The target was a DUF4252 domain-containing protein from Bacteroidota.

Target sequence: MKPIILSIYFLLATTAFTFGQGKTASQTKTMIDLYFSRYSDEPKYEVNTMGEAMVKRTNEMGMWAHPSIARIMKQVKVYKYLNFNSSAQHSEEIVSQIDKAVNKGNLYKEYFRWELNDRTSSVVYTRGKENIVTEVVYFTISAKKIHVSCYVGDNIDLESIRSLVSNK

Starting minibinder sequence: MARSPEDMTFAELKAEFDERMRALDEAHQRYREAGEEGLPPDLTLEDVDEMFGIVRQAYEALYDDYPLREYPGQEDDE

In silico complex, binder last:
Amino acid sequence: MKPIILSIYFLLATTAFTFGQGKTASQTKTMIDLYFSRYSDEPKYEVNTMGEAMVKRTNEMGMWAHPSIARIMKQVKVYKYLNFNSSAQHSEEIVSQIDKAVNKGNLYKEYFRWELNDRTSSVVYTRGKENIVTEVVYFTISAKKIHVSCYVGDNIDLESIRSLVSNK
Amino acid sequence: MARSPEDMTFAELKAEFDERMRALDEAHQRYREAGEEGLPPDLTLEDVDEMFGIVRQAYEALYDDYPLREYPGQEDDE
């Protein structure tokens, strides 16, 4: 029964499928895709994506042992991360560039920011419409490493975001 | 209430991280020992290795974000 229903939807979206198969992927563009691709020449630049099928499998197999991550991953369809190395001064420049991009755009809102010292800071951004969050970004800068995690879903609740920020 | 990272010493945070990473490694090893016949039919061992690699990165990033963990060797690193 499900394959027949999917076939009907395939038929109705055939033009989009034959023409826009890459567009479905681009419709899930994260902050990494939008603001961080320009850093691809940075040392140890690494991007990885866990798609919807794989996210479901990791949840089914109980792979998320950290409570805060396990909680948010139940509401996530796509998880994407980026790592690269940078110097402390270069990292500050990158943070400034990202802050400017976020402030110029209307896509992301700052949810939380930790600035514990001149060596470590974290920023959490959210993206969505009205009261529905569809992307949570965990952006971390340390002395020589930048990390970005993008949690993408249809409706990520505030308790999951609060838990991630507080490590509860 | 449960202990928060701000209330833990560097040694306690490191011990918690090591314990969680050890648990991840044990779970990963369990799937590798079971082989592909022990996996859902749509997964390979390569898929499992990739999945655990990504899970591990999410863990490490979270612990790298803690102020005390940012200086793991400040008190006992040689």

However plausible they seem, all structures and binding effects described here were computed, not measured.

## Mutant 1: Y31M/I54V

The binder swaps Y31M/I54V ranked lower than the starting design, which remained the parent, the design on which further swaps were made. In the binder's first helix, Met31 still touched target Met61 but lacked tyrosine's hydrogen bond to that residue's backbone. In the second helix, the shorter Val54 kept target Met50, Tyr79 and Tyr81 but no longer reached Asn48. Either loss could have been responsible.

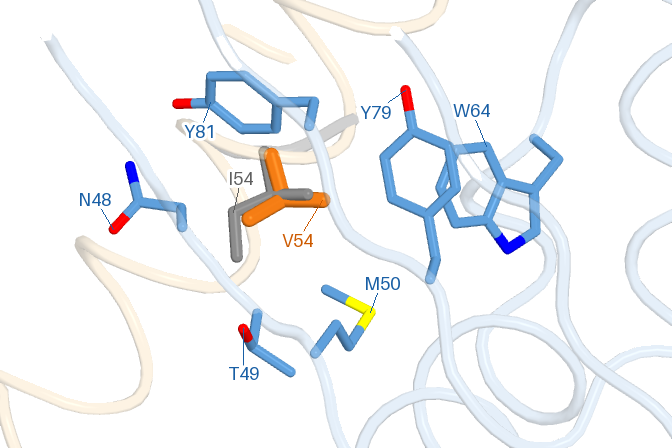
I54V near target Asn48, Met50, Tyr79 and Tyr81, with the old side chain gray, the new one orange and target residues blue. In every panel, a dashed line is a polar contact in that particular model; only those that persist from model to model count as bonds in the text.

## Mutant 2: R20H/P40V

Predicted affinity decreased with R20H/P40V. Arg20, in the binder's first helix, had hydrogen-bonded to the backbone of target Ala65 and rested against His66 and Pro67; the shorter histidine reached only His66. In the binder's connecting loop, Val40 lost proline's contact with target Arg57. The binder also shifted, and its Asp42 lost a salt bridge to that same arginine.

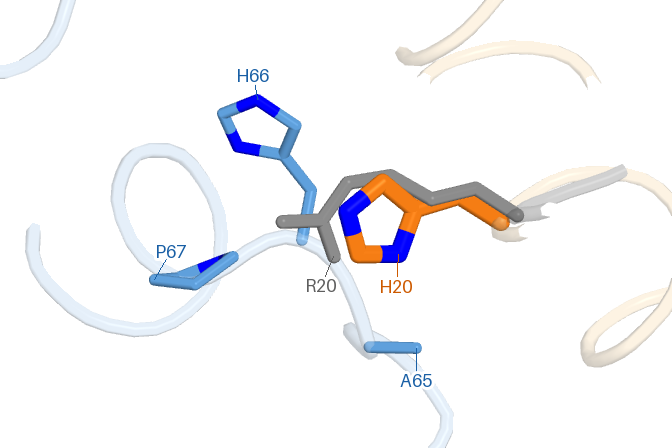
R20H beside target Ala65, His66 and Pro67, with the old binder superimposed on the new pose.

## Mutant 3: Q57Y

Q57Y came out behind in the prediction. Gln57, in the binder's second helix, had lain against target Tyr81 and hydrogen-bonded to Asn83. Tyrosine touched both but made no such bond, and the binder moved, suggesting that a slim polar amide suited this spot better than a bulky ring.

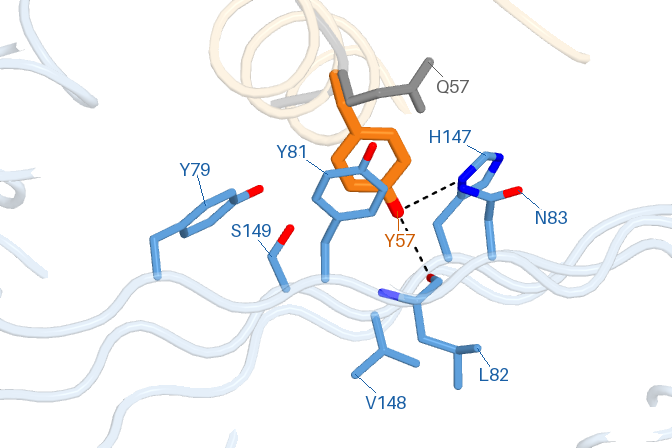
Q57Y among target Tyr79, Tyr81, Asn83 and His147.

## Mutant 4: M51Q/A58K

M51Q/A58K ranked far lower than the parent. In the binder's second helix, Met51 had nestled among target Met54, Arg57, Thr58 and Met63, while binder Ala58 faced target Tyr79. Both swaps put polar groups into largely nonpolar surroundings, a possible cause, but the mutant could not be placed reliably enough to read new contacts.

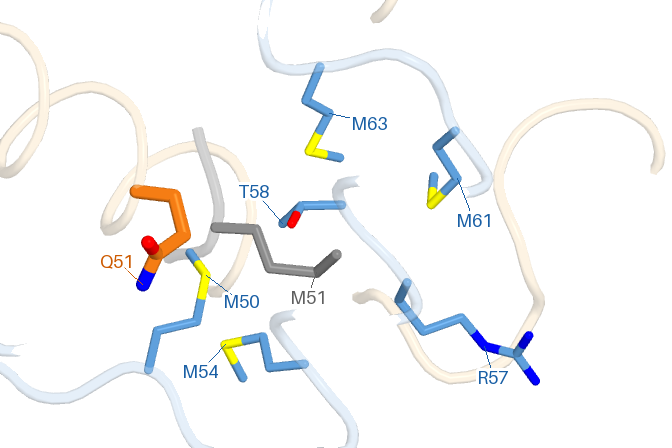
M51Q overlaid on the parent's pose, near target Met54, Arg57, Thr58 and Met63.

## Mutant 5: A58K

A58K alone was expected to reduce affinity sharply, and again no dependable binding pose emerged. The space that alanine occupied against target Tyr79 probably could not house a long, charged lysine. This swap was enough to account for the previous drop, leaving the effect of M51Q unknown.

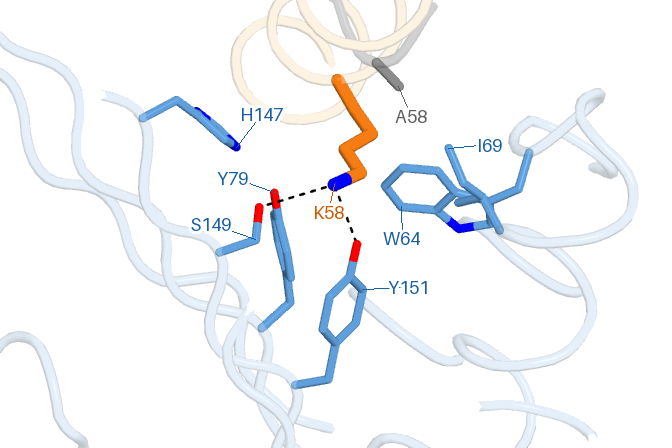
A58K with target Trp64, Ile69, Tyr79 and His147.

## Mutant 6: G38A

G38A ranked higher and became the parent. Neither glycine nor alanine at this binder loop position touched the target consistently, so the contacts did not explain the gain. Alanine may have made the loop less flexible.

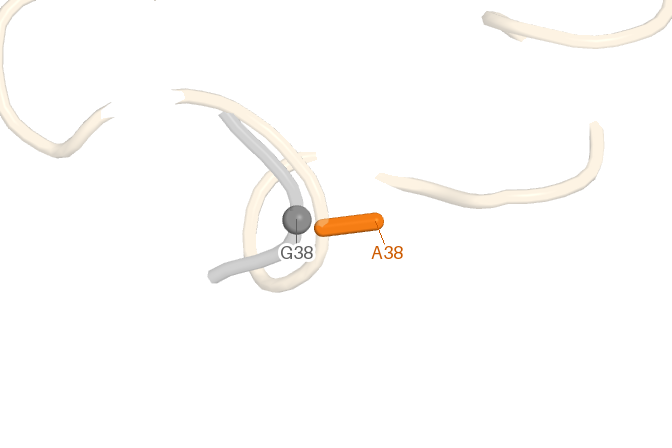
G38A, with no target residue near enough to be drawn.

## Mutant 7: Y59I/Y63D

Predicted affinity was essentially unchanged by Y59I/Y63D, and the pair was not kept. Both tyrosines, in the binder's second helix, had leaned on target His66. Ile59 kept that contact and added target Ala65 and Ile69, whereas Asp63 only grazed target His66 and Asn167. Gains and losses may have cancelled as the binder shifted.

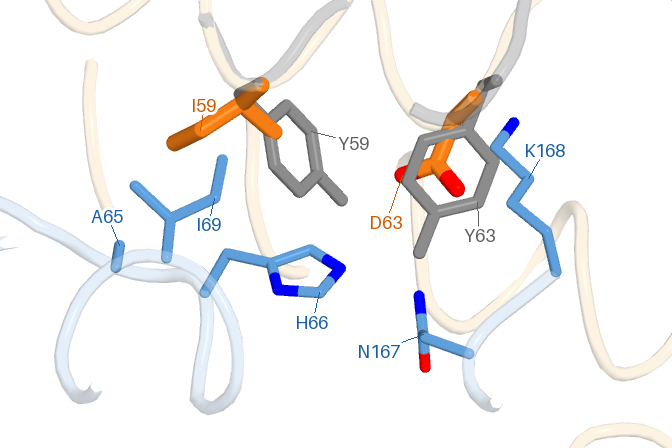
Y59I/Y63D near target Ala65, His66, Ile69 and Asn167.

## Mutant 8: R20K/Y63Q

R20K/Y63Q came out behind the parent in the prediction. Binder Lys20 kept the positive charge and touched target Ala65, but lost arginine's backbone hydrogen bond there and its contacts with His66 and Pro67. Binder Gln63 lost touch with target His66. Since position 63 had tolerated a change in mutant 7, losing arginine seemed the likelier cause, though neither swap was tested alone.

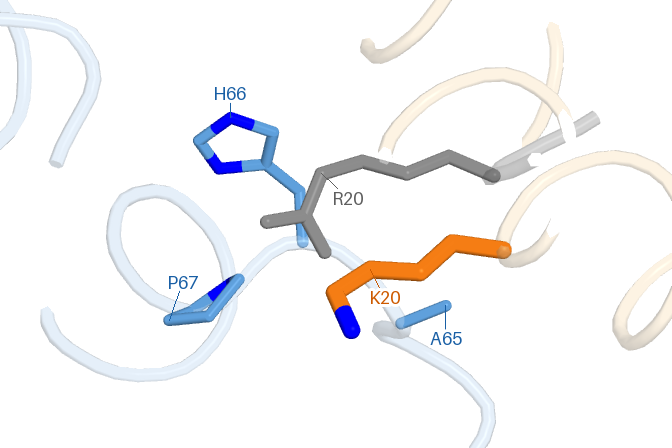
R20K next to target Ala65, His66 and Pro67.

## Mutant 9: A2P/I54F/Y59H

With A2P/I54F/Y59H, predicted affinity increased, and all three swaps were carried forward. Binder Phe54 retained isoleucine's contacts with target Asn48, Met50, Tyr79 and Tyr81 and extended to Thr49 and Met54. Binder His59 touched target His66 as tyrosine had, and position 2, at the binder's N-terminus, still made no lasting contact. A ring covering more of the tyrosine- and methionine-rich patch was a plausible explanation, but its contribution was not isolated.

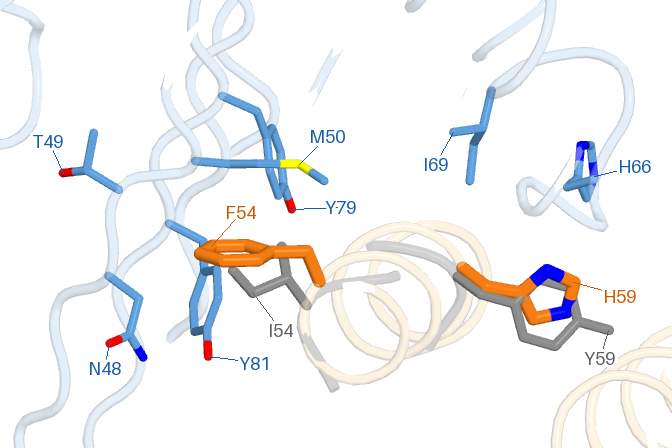
I54F/Y59H with target Asn48, Thr49, Met50, His66, Tyr79 and Tyr81.

## Mutant 10: E6N/F52L/V55R

E6N/F52L/V55R ranked lower. In the binder's second helix, Val55 had sat against target Met63 and Trp64; arginine stayed on Trp64 but now hydrogen-bonded to the Met63 backbone. Binder Leu52 preserved phenylalanine's contact with Met63. Near the binder's N-terminus, Glu6 had only brushed target Ser166, while asparagine bonded to target Glu159 and Ser163. The pose changed, and the added hydrogen bonds perhaps could not repay the cost of placing a charge on a hydrophobic patch.

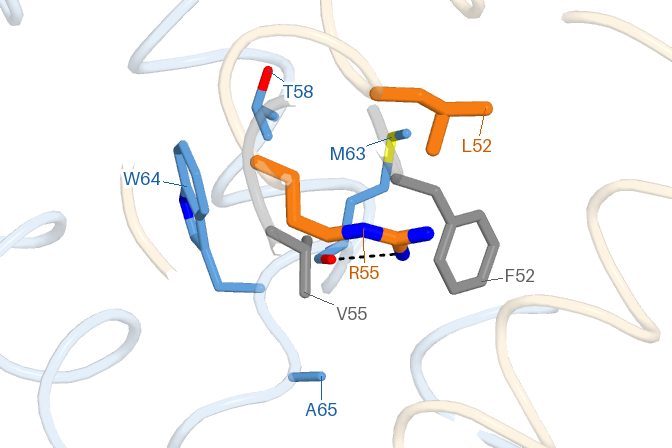
F52L/V55R beside target Thr58, Met63, Trp64 and Ala65.

## Mutant 11: P5F/D42P/Y66R

P5F/D42P/Y66R decreased predicted affinity steeply, leaving no trustworthy model of the complex. Proline removed the charge with which binder loop residue Asp42 had paired with target Arg57. Tyr66, in the binder's second helix, had contacted target Asn167 and Lys168 and bonded to the former's backbone, while binder Pro5 had no stable partner. The damage could not be assigned to any one swap.

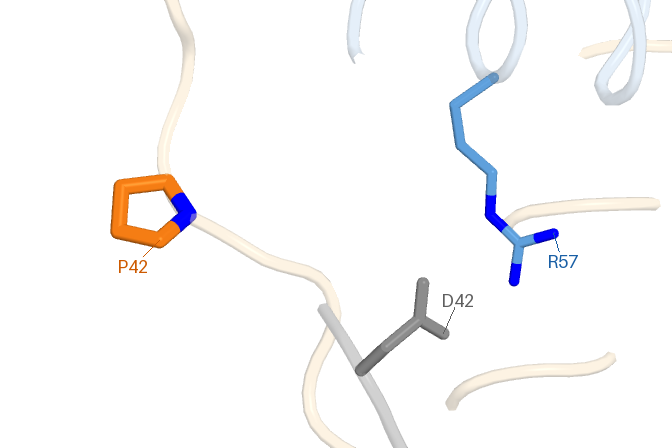
D42P overlaid on the parent's pose, opposite target Arg57.

## Mutant 12: L62F

The single swap L62F was expected to reduce affinity. Leu62, in the binder's second helix, had fitted among target His66, Ile69, Tyr138 and Leu164. Phenylalanine kept all of these and added target Ser68 and Asn167, so lost contacts were not the explanation. The rigid ring may have matched the site's shape less well.

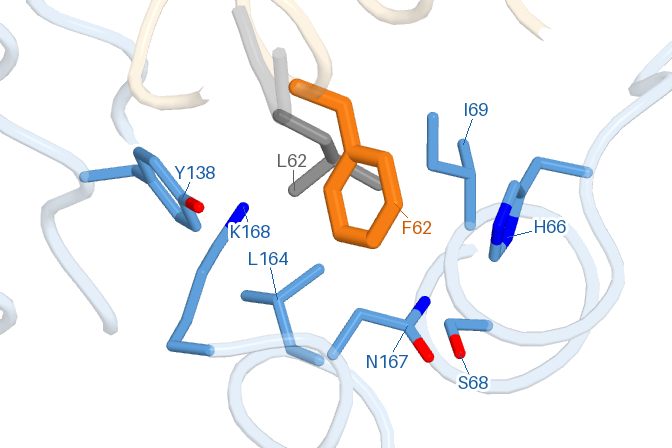
L62F among target His66, Ser68, Ile69, Tyr138, Leu164 and Asn167.

## Mutant 13: A27R/P67L

A27R/P67L came out ahead in the prediction and replaced the parent. Ala27, in the binder's first helix, had made no regular contact, but arginine reached target Met63 and hydrogen-bonded to the backbone of Met61 and Gly62. Its length and hydrogen-bond donors probably suited this target loop. However, binder Leu67 also gave up proline's contact with target Leu116, and the pose shifted, pairing binder Glu6 with target Lys168, so the credit remained uncertain.

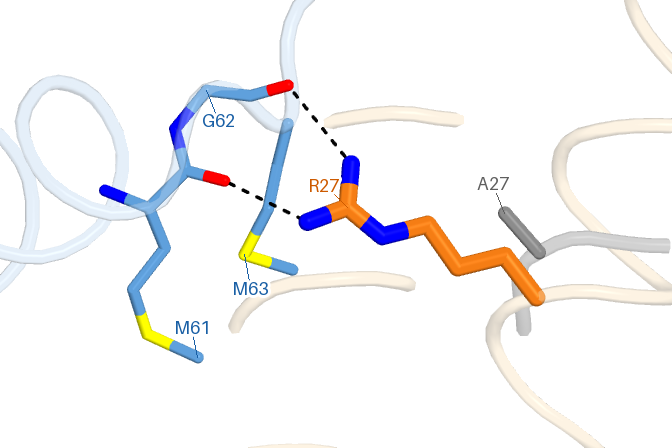
A27R alongside target Met61, Gly62 and Met63.

## Mutant 14: F52G/D65V

F52G/D65V fell far behind in the prediction. Binder Gly52 scarcely reached target Met63, which phenylalanine had covered, and glycine may also have destabilized the second helix. Farther along it, Asp65 had hydrogen-bonded to target Ser122 and Tyr138, whereas valine merely touched Thr140. Binder Arg69 lost its bond to Tyr138 too, so both nonpolar and polar contacts suffered.

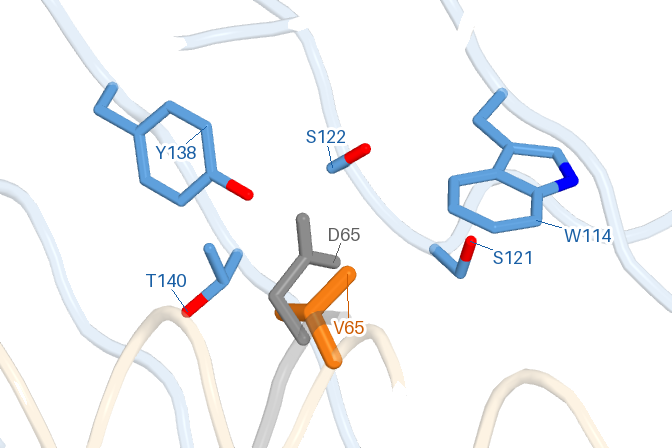
D65V facing target Ser122, Tyr138 and Thr140.

## Mutant 15: L13F/E70F

L13F/E70F was expected to enhance affinity, and both swaps were kept. Position 13, in the binder's first helix, had no persistent target contact before or after. Position 70, in the second, went from none to skimming target Val165. These contacts explained little, and the effect may have been indirect: binder Pro2, Ser4 and Phe17 newly met target Pro67, Lys168 and His66, respectively, although other contacts were lost.

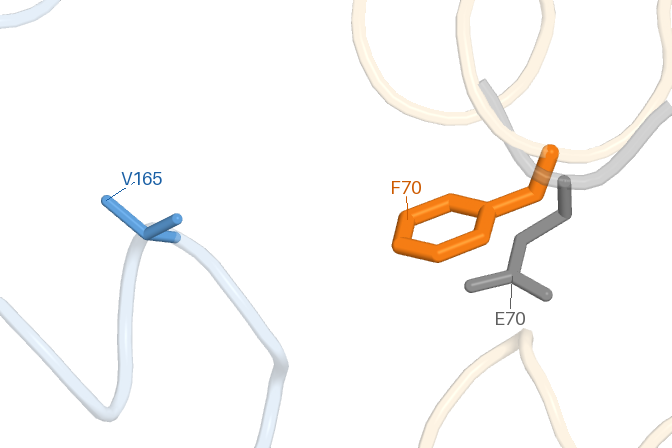
E70F near target Val165.

## Mutant 16: D65E

D65E ranked lower than the parent. Binder Asp65 had hydrogen-bonded to target Ser122, Tyr138 and Thr140. Glutamate stayed against them but bonded only to Ser122, and binder Arg69 again lost its bond to Tyr138. With the charge unchanged, the extra length probably misaligned the carboxylate with these hydroxyl groups.

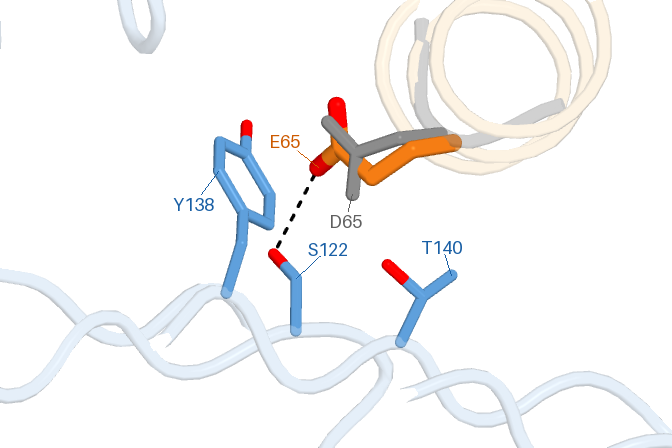
D65E with target Ser122, Tyr138 and Thr140.

## What the predictions favored

The best design was mutant 15, which carried A2P/L13F/A27R/G38A/I54F/Y59H/P67L/E70F. It ranked far higher than the start, with a confidently predicted interface.

Final sequence: MPRSPEDMTFAEFKAEFDERMRALDERHQRYREAGEEALPPDLTLEDVDEMFGFVRQAHEALYDDYLLRFYPGQEDDE

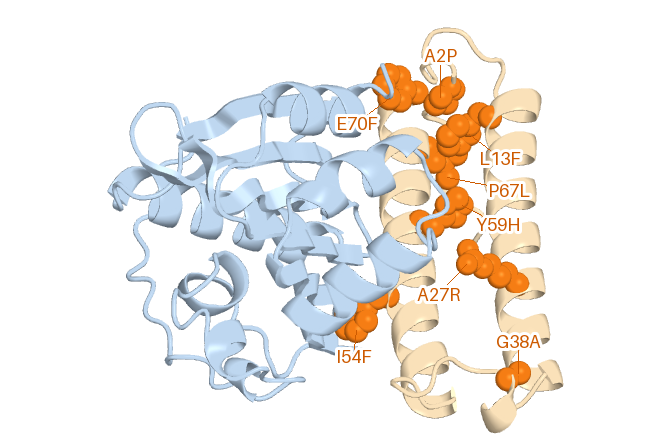
The whole final complex, with the target pale blue, the binder pale orange and side chains that differ from the start as orange spheres.

The predictions favored a hydrophobic face on the binder's second helix: Met51, Phe52 and Val55 around target Met63, an aromatic ring at position 54 by target Tyr79 and Tyr81, a small alanine at 58, and leucine rather than phenylalanine at 62.

Around that face, they favored polar side chains of suitable reach. Binder Asp65 met the target's hydroxyl cluster, Gln57 bonded to target Asn83, and Asp42 paired with target Arg57. Arginines at binder positions 20 and 27 lay along the target stretch from Met61 to His66.

The clearest swaps to avoid were A58K, Q57Y, L62F and D65E, each of which decreased predicted affinity on its own. Replacing binder Arg20 or Asp42, shrinking Phe52 or putting a charge at 55 also looked unfavorable, though these were seen only in combination with other swaps.